# A nanobody against a Pleistophoridae glutathione peroxidase

The target, glutathione peroxidase from Pleistophoridae: MARKVSDEFYALSAKDMNGNDYKFEKLRDNVVLIINSATKCGFATTTFENLVALAERYHDKNLKILLFPCSQFRNQELEDSEKVRKNIERYSKEFIVFEKVDVKGENAHPVFKFLIKHLKGTITDNVKWNFTKFLIDQNGIPTKRYGPMEPVNVDDPLIEDLLADN

The starting nanobody, numbered sequentially rather than by an antibody scheme: QVQLVESGGGLVQAGGSLRLSCAASGFISYIIVLYWYRQAPGKEREWVAAIRRNSDKERYADSVKGRFTISRDNAKNTVYLQMNSLKPEDTAVYYCNVNARGSGDSIAQYWGQGTQVTVSA

Predicted structure:
């Protein structure tokens, strides 16, 4: 069963900001953090600064940070994709930024359909707001969901343990 | 059908102690990690203590290290947070959070409703 989930994750792909397919097979052996983002959201600065701290703390470790811009929560993402990229890249060039996507509903991107399917909460677990974070271990197994008001700290026990022997 | 219920919160003077409990009702087959989080009004929710299934090593946020102790009683399916030397800045709603393997290889995340801790000067 864990192999089936792992195979499902690594079979995913998404278009990056240049329109090229990014195949998730490239993520093998990495801990992956996936975030739906919105430049104009009140959580944006704090979350991006938190993600910068993670990228710096685990530089040269196998951590990948994937950002999926999304307008579905009060239309708080910019329409101009180049401005979205520049705003995000101002924080770090290590972030992997994708084209704007839907994260809930019938037209939700396959990546987010996978995340909702495999990272369930107590009730129905659609993505509920901007800056939801999804942690995937180095074997492609979804491990934890962090809500918008829940930072992923550099000393997060789960992240430290997953990256301790990389 | 799994529910987490926190208890043990209340009002306490600075320097005092409280012991929080997180009791699970229902079956949880495989816990990956359990956290205690807290959230003060207008602040982000932050973890304060954690314990993993395959590690005896408890983890603590720097702000509570040396003052808080996480422990578990597997026979009672309960996790505790002993909070000593409490400070006004420890005032928050405290939540337990369990990340466990659910049915069908999915990871289930459970949250309790929270218990209020208020530390007066």

Every structure here is a model, and every verdict on binding is a prediction drawn from it, not a measurement.

## The CDR loops against the target

Does changing the binder's serine 106 to aspartate compromise predicted binding? No, it matches the starting design, which remains the baseline. In CDR3, Ser106 has no steady partner, whereas aspartate rests against the target's Ala2. The pose shifts and the binder's Asn99 gains a hydrogen bond to the backbone of target Thr143, without net benefit.

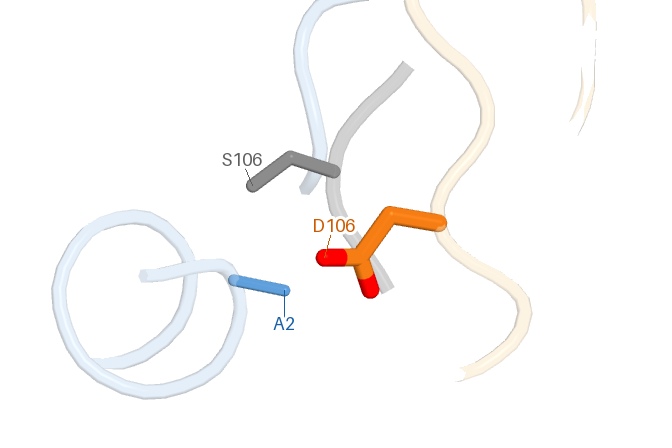
Serine 106 to aspartate near target Ala2, with the old binder laid onto the new pose; the old side chain is gray, the new one orange and target residues blue. Dashes in these pictures mark polar contacts in a single prediction; the text follows the consensus of the predictions, so the two can differ.

Does isoleucine 107 to glycine, next door, gain or lose predicted affinity? It gains, and becomes the baseline. Isoleucine packs against the target's Thr143, while glycine only grazes His118 and Pro142. In the shifted pose, binder Lys57 forms a salt bridge with target Glu160, and binder Asn99 hydrogen-bonds to Lys144 and the Thr143 backbone. Shedding bulk may let the loop settle closer.

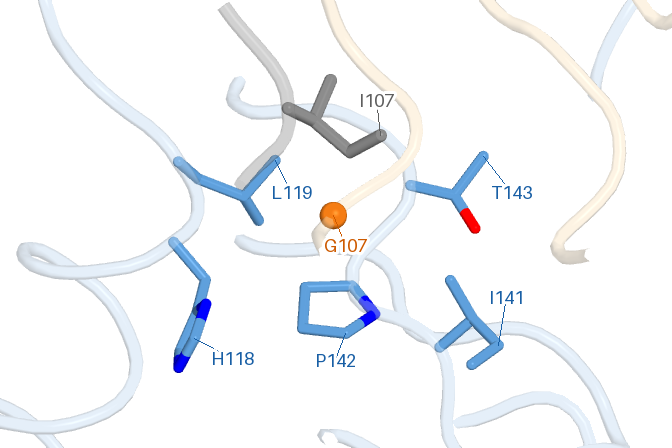
Isoleucine 107 to glycine, with target His118, Pro142 and Thr143.

Is a candidate changing aspartate 56 to asparagine predicted to outperform the baseline? No, they perform alike, and aspartate stays. Neither side chain keeps a target contact from this CDR2 position, so its charge seems unimportant. A hydrogen bond from binder Arg45 to target Thr122 disappears at no evident cost.

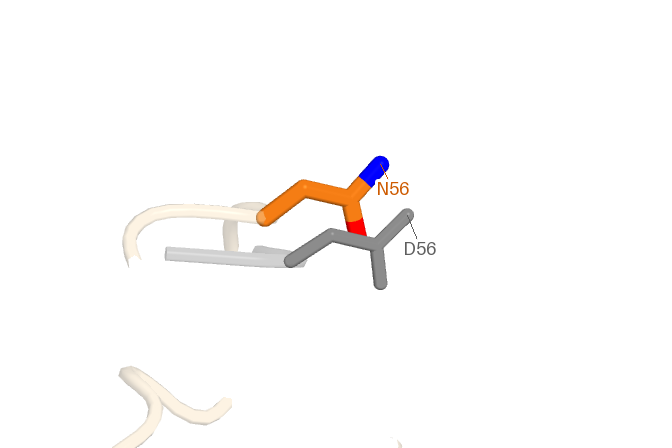
Aspartate 56 to asparagine, with no target residue close enough to draw.

Could tyrosine 35 to isoleucine, in CDR1, weaken the interaction? Yes, the model suggests so, and tyrosine stays. Its ring packs against the target's Lys144 and Asp156, and it hydrogen-bonds to Asp156. The shorter, nonpolar isoleucine meets Pro157 instead. The pose moves and binder Tyr37 loses its hold on target Glu150; new contacts, including a salt bridge from binder Arg101 to target Asp137, apparently fail to compensate.

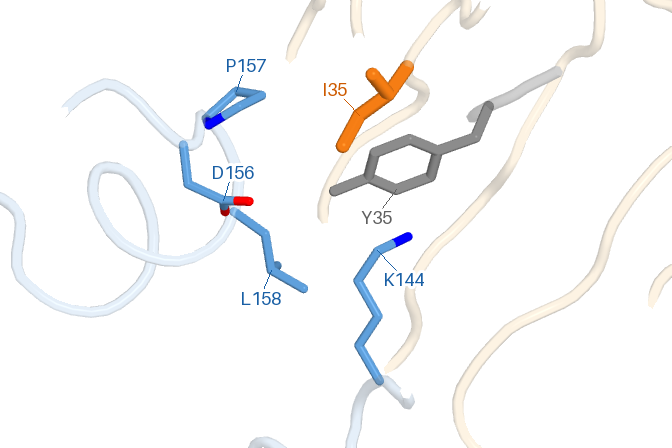
Tyrosine 35 to isoleucine, with target Lys144, Asp156 and Pro157.

## CDR3 along the target's strand and helices

With glycine 107 to methionine, is predicted binding stronger or weaker? Weaker, so glycine stays. Methionine trades the light touch on the target's His118 and Pro142 for packing on Thr143, as isoleucine did, and the binder's Arg45 bond to Thr122 is lost. Bulk here seems to cost more than its packing repays.

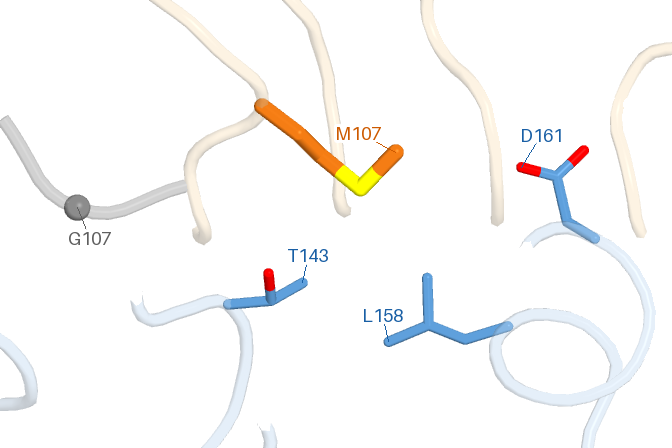
Glycine 107 to methionine near target Thr143, with the old binder laid onto the new pose.

Does arginine 101 to lysine compromise predicted binding? Yes, severely, and it is set aside. The binder's Arg101 forms a salt bridge with Asp161, on a target helix; with lysine, the model finds no reliable docking. Positive charge alone appears insufficient, perhaps because arginine reaches farther and offers more hydrogen bonds.

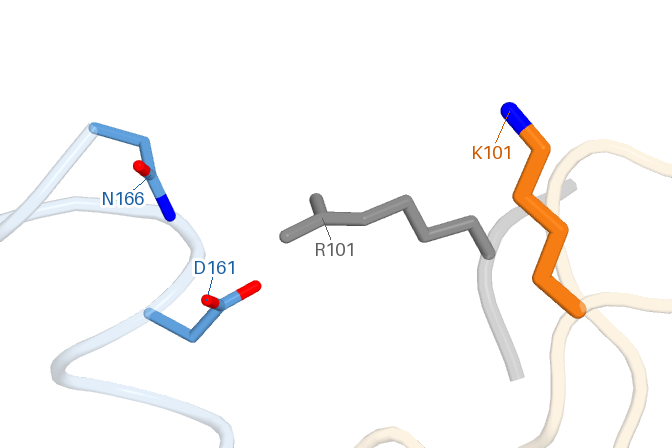
Arginine 101 to lysine near target Asp161, with the variant laid onto the earlier pose.

Do arginine 101 to alanine and glycine 107 to asparagine together gain or lose predicted affinity? They lose it, and the baseline stands. Ala101 packs on the target's Thr143 but cannot bridge to Asp161, Asn107 skims His118 and Lys120, and binder Asn99 loses its bond to Lys144. The blame cannot be divided, and the contacts do not explain why this pair suffers less than lysine alone.

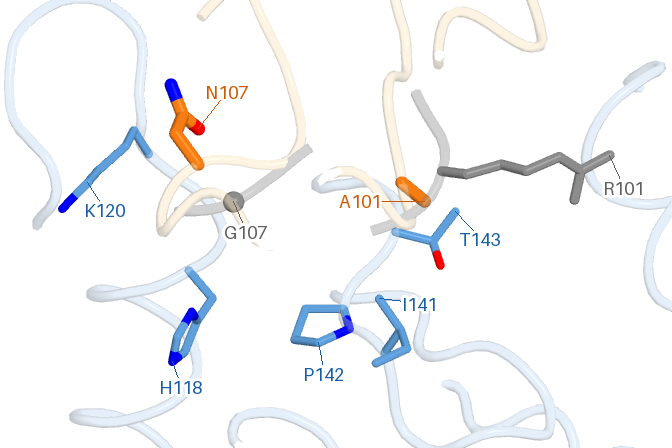
Arginine 101 to alanine and glycine 107 to asparagine near target His118, Lys120 and Thr143, with the old binder laid onto the new pose.

Is arginine 101 to asparagine predicted to outperform the baseline? No, it falls far short, and arginine stays. No dependable pose emerges. Short and neutral, asparagine cannot recreate the salt bridge to the target's Asp161, which again suggests that arginine anchors this loop.

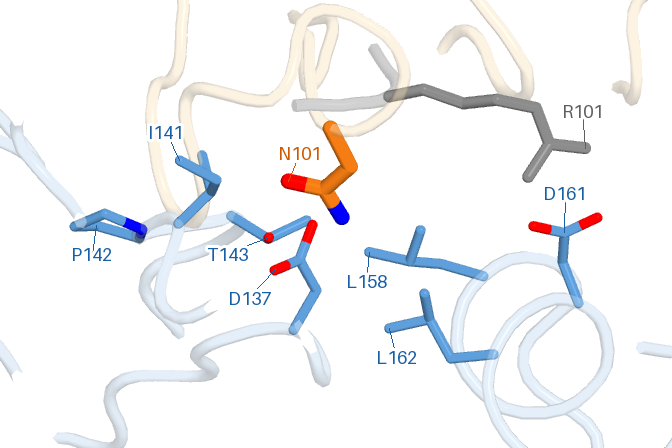
Arginine 101 to asparagine near target Leu158 and Asp161, with the variant laid onto the earlier pose.

Could glycine 107 to alanine weaken the interaction? Probably not: predicted binding stays similar, and glycine is kept. Alanine packs against the target's His118 and Pro142, which glycine only brushes. There seems to be room for a methyl group, though no reward for it.

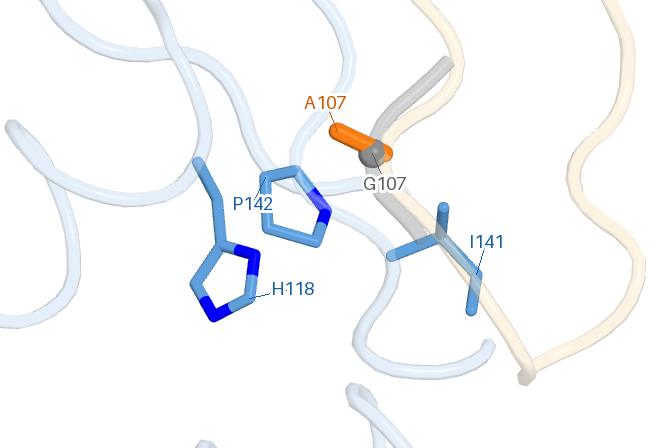
Glycine 107 to alanine, with target His118, Ile141 and Pro142.

## Around the target's Lys144 and Pro157

With arginine 52 to asparagine and glutamine 109 to glutamate, is predicted binding stronger or weaker? Much stronger, and both enter the baseline. In CDR2, Arg52 packs on the target's Pro157 and Asp161 and bridges to Glu160, whereas asparagine just grazes Pro157. In CDR3, glutamate keeps glutamine's packing on target Lys144 and its hydrogen bond to the Arg145 backbone, adding a salt bridge to Lys144 and packing on Leu119. Binder Asn99 gives up its bond to Lys144. Placing an acid beside that lysine is a plausible source of the gain, but neither substitution is tested alone.

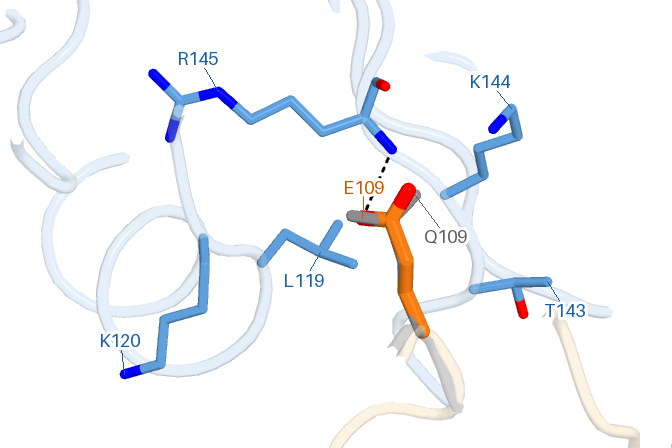
Glutamine 109 to glutamate, with target Leu119, Lys144 and Arg145.

Does aspartate 105 to glycine compromise predicted binding? Yes, greatly, so aspartate stays. This CDR3 residue only skims the target's Lys4 and Val5, and glycine still skims Val5. Yet binder Arg101 loses its bridge to Asp161, while binder Ile32 and Tyr35 find new contacts. Aspartate may help shape the loop that positions the arginine.

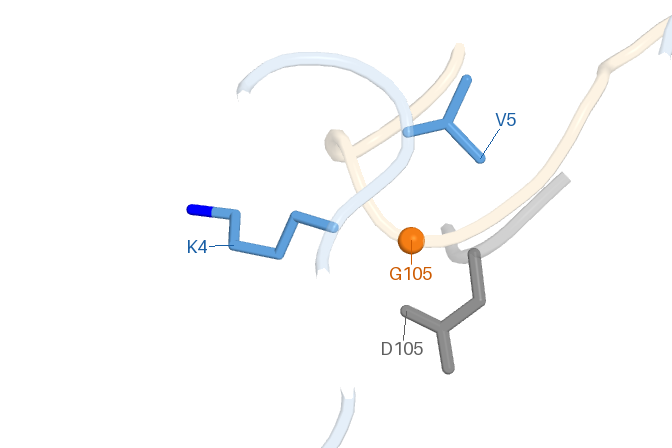
Aspartate 105 to glycine, with target Lys4 and Val5.

On this baseline, does serine 106 to aspartate gain or lose predicted affinity? Neither, and serine stays. Both side chains lightly touch the target's Val5, His118 and Ile141, and the added charge finds no salt-bridge partner.

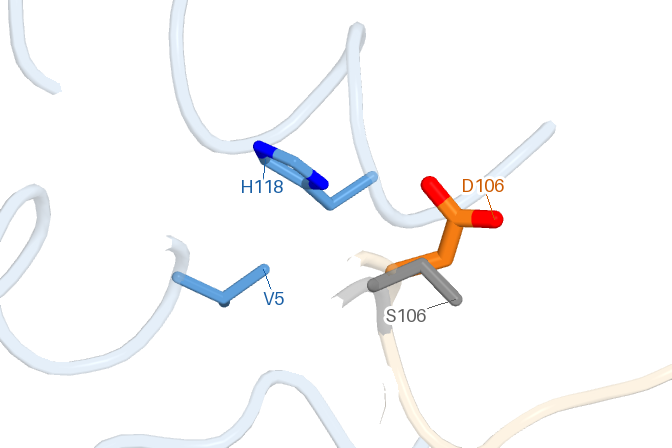
Serine 106 to aspartate, with target Val5 and His118.

Is a candidate combining asparagine 99 to arginine with glycine 107 to alanine predicted to outperform the baseline? No, it does far worse and is dropped. The binder's Asn99 bonds to the target's Thr143 backbone and packs on Lys144 and Leu158; the candidate has no trustworthy pose. Since alanine was tolerated on the earlier baseline, suspicion falls on a large positive side chain beside Lys144, though arginine is not tested alone.

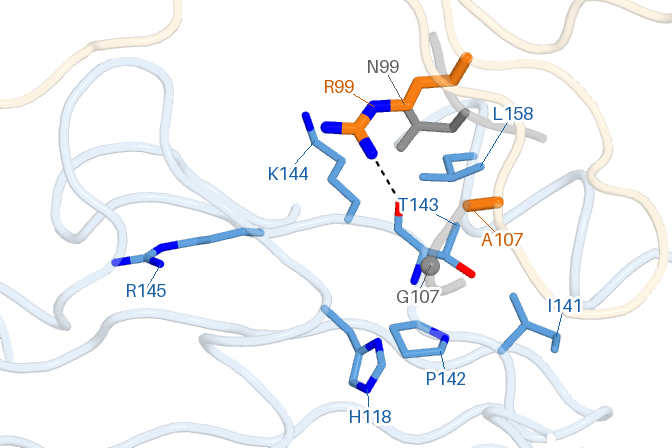
Asparagine 99 to arginine and glycine 107 to alanine, with target Pro142, Thr143, Lys144 and Leu158.

Could valine 33 to phenylalanine, in CDR1, weaken the interaction? Yes, the predicted loss is large, and valine stays. Both pack on the target's Pro157 and Leu158, but the ring also reaches Asp161. Binder Lys57 switches from Glu160 to Asp161, binder Arg59 loses its bridge to Asp155, and binder Arg45 leaves Thr122. The extra bulk probably disturbs a snug fit.

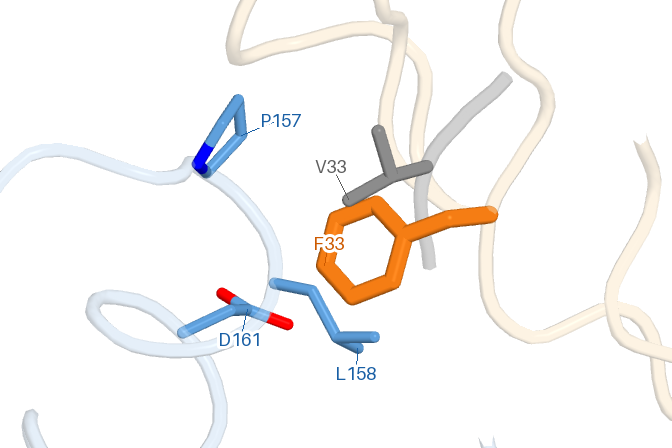
Valine 33 to phenylalanine, with target Pro157, Leu158 and Asp161.

With tyrosine 35 to methionine and lysine 57 to alanine, is predicted binding stronger or weaker? Weaker, so neither is kept. Methionine still packs on the target's Lys144 but loses tyrosine's packing and hydrogen bond with Asp156. Alanine abandons Glu160 and its salt bridge. Either loss could matter, and new packing on target Leu162 does not appear to offset them.

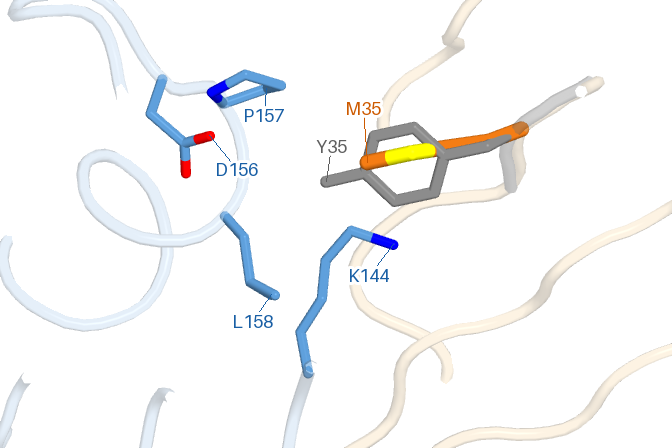
Tyrosine 35 to methionine, with target Lys144, Asp156 and Pro157.

Do glycine 107 to phenylalanine and glutamate 109 to tyrosine compromise predicted binding? Yes, severely, and the baseline holds. The model cannot place this candidate with confidence. One ring goes where small residues have fared best, and the other removes the charge paired with the target's Lys144, so either could be responsible.

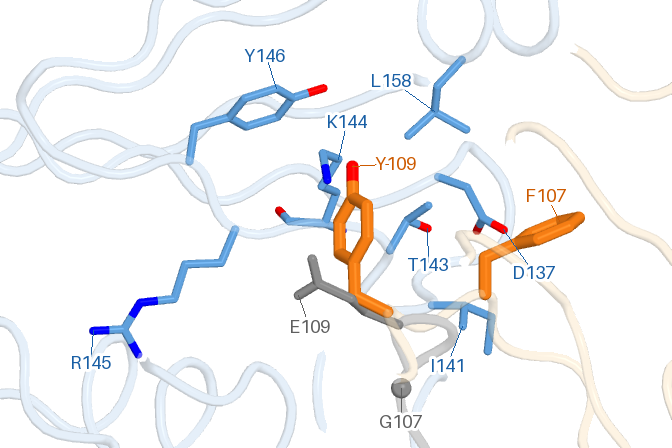
Glycine 107 to phenylalanine and glutamate 109 to tyrosine near target Thr143, Lys144 and Arg145, with the variant laid onto the earlier pose.

Does asparagine 99 to isoleucine gain or lose predicted affinity? It gains, and becomes the baseline. Isoleucine forfeits the hydrogen bond to the target's Thr143 backbone but packs on Thr143 as well as Lys144 and Leu158. A branched hydrocarbon likely suits the leucine and the nonpolar parts of the threonine and lysine better than an amide does.

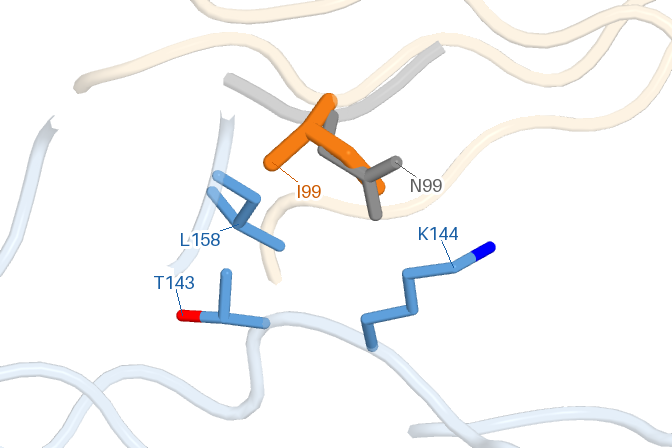
Asparagine 99 to isoleucine, with target Thr143, Lys144 and Leu158.

Is leucine 34 to alanine, in CDR1, predicted to outperform the baseline? No, it is far weaker, and leucine stays. Neither residue holds a target contact, yet binder Tyr35 loses packing on Asp156, binder Arg59 loses packing on Pro157, and binder Ala108 loses its backbone bond to Pro142. The binder's Lys57 also nears the target's like-charged Arg57. Leucine probably supports the binding surface from within the fold.

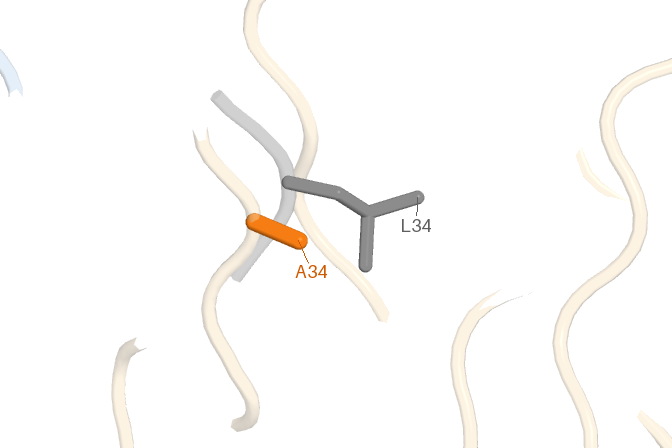
Leucine 34 to alanine, with no target residue close enough to draw.

## What this target asks of a binder

The best design carries arginine 52 to asparagine, asparagine 99 to isoleucine, isoleucine 107 to glycine and glutamine 109 to glutamate. It is predicted to bind far better than the start, with a confidently modelled interface.

Its sequence: QVQLVESGGGLVQAGGSLRLSCAASGFISYIIVLYWYRQAPGKEREWVAAINRNSDKERYADSVKGRFTISRDNAKNTVYLQMNSLKPEDTAVYYCNVIARGSGDSGAEYWGQGTQVTVSA

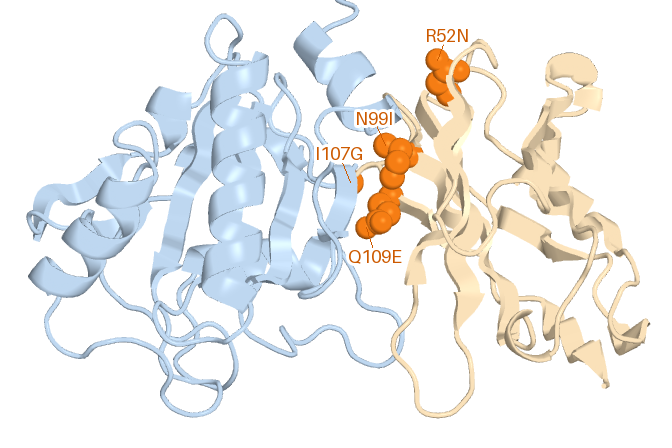
The final complex, with the target pale blue, the binder pale orange and the side chains that differ from the start as orange spheres.

The predictions favor a binder that surrounds the target's Lys144: an acid at 109, hydrogen bonds from Tyr37 and Asn97, and a branched nonpolar residue at 99 that also covers Thr143 and Leu158. Binder Tyr35 links this patch to target Asp156, and compact Val33 fits against Pro157 and Leu158.

Along the target's acidic stretch, they favor basic partners: arginine specifically at 101 for Asp161, with Lys57 facing Glu160 and Asp165, and Arg59 facing Asp155. Not every salt bridge is needed, since the best design does without Arg52. Position 107 does best as glycine or alanine, while 56 and 106 tolerate the modest changes tried.

The predictions argue against bulk at 33 or 107, against giving up tyrosine at 35, and probably against a large positive residue at 99. They also favor keeping Leu34 and Asp105, which touch the target little or not at all but seem to hold the contacting residues in place.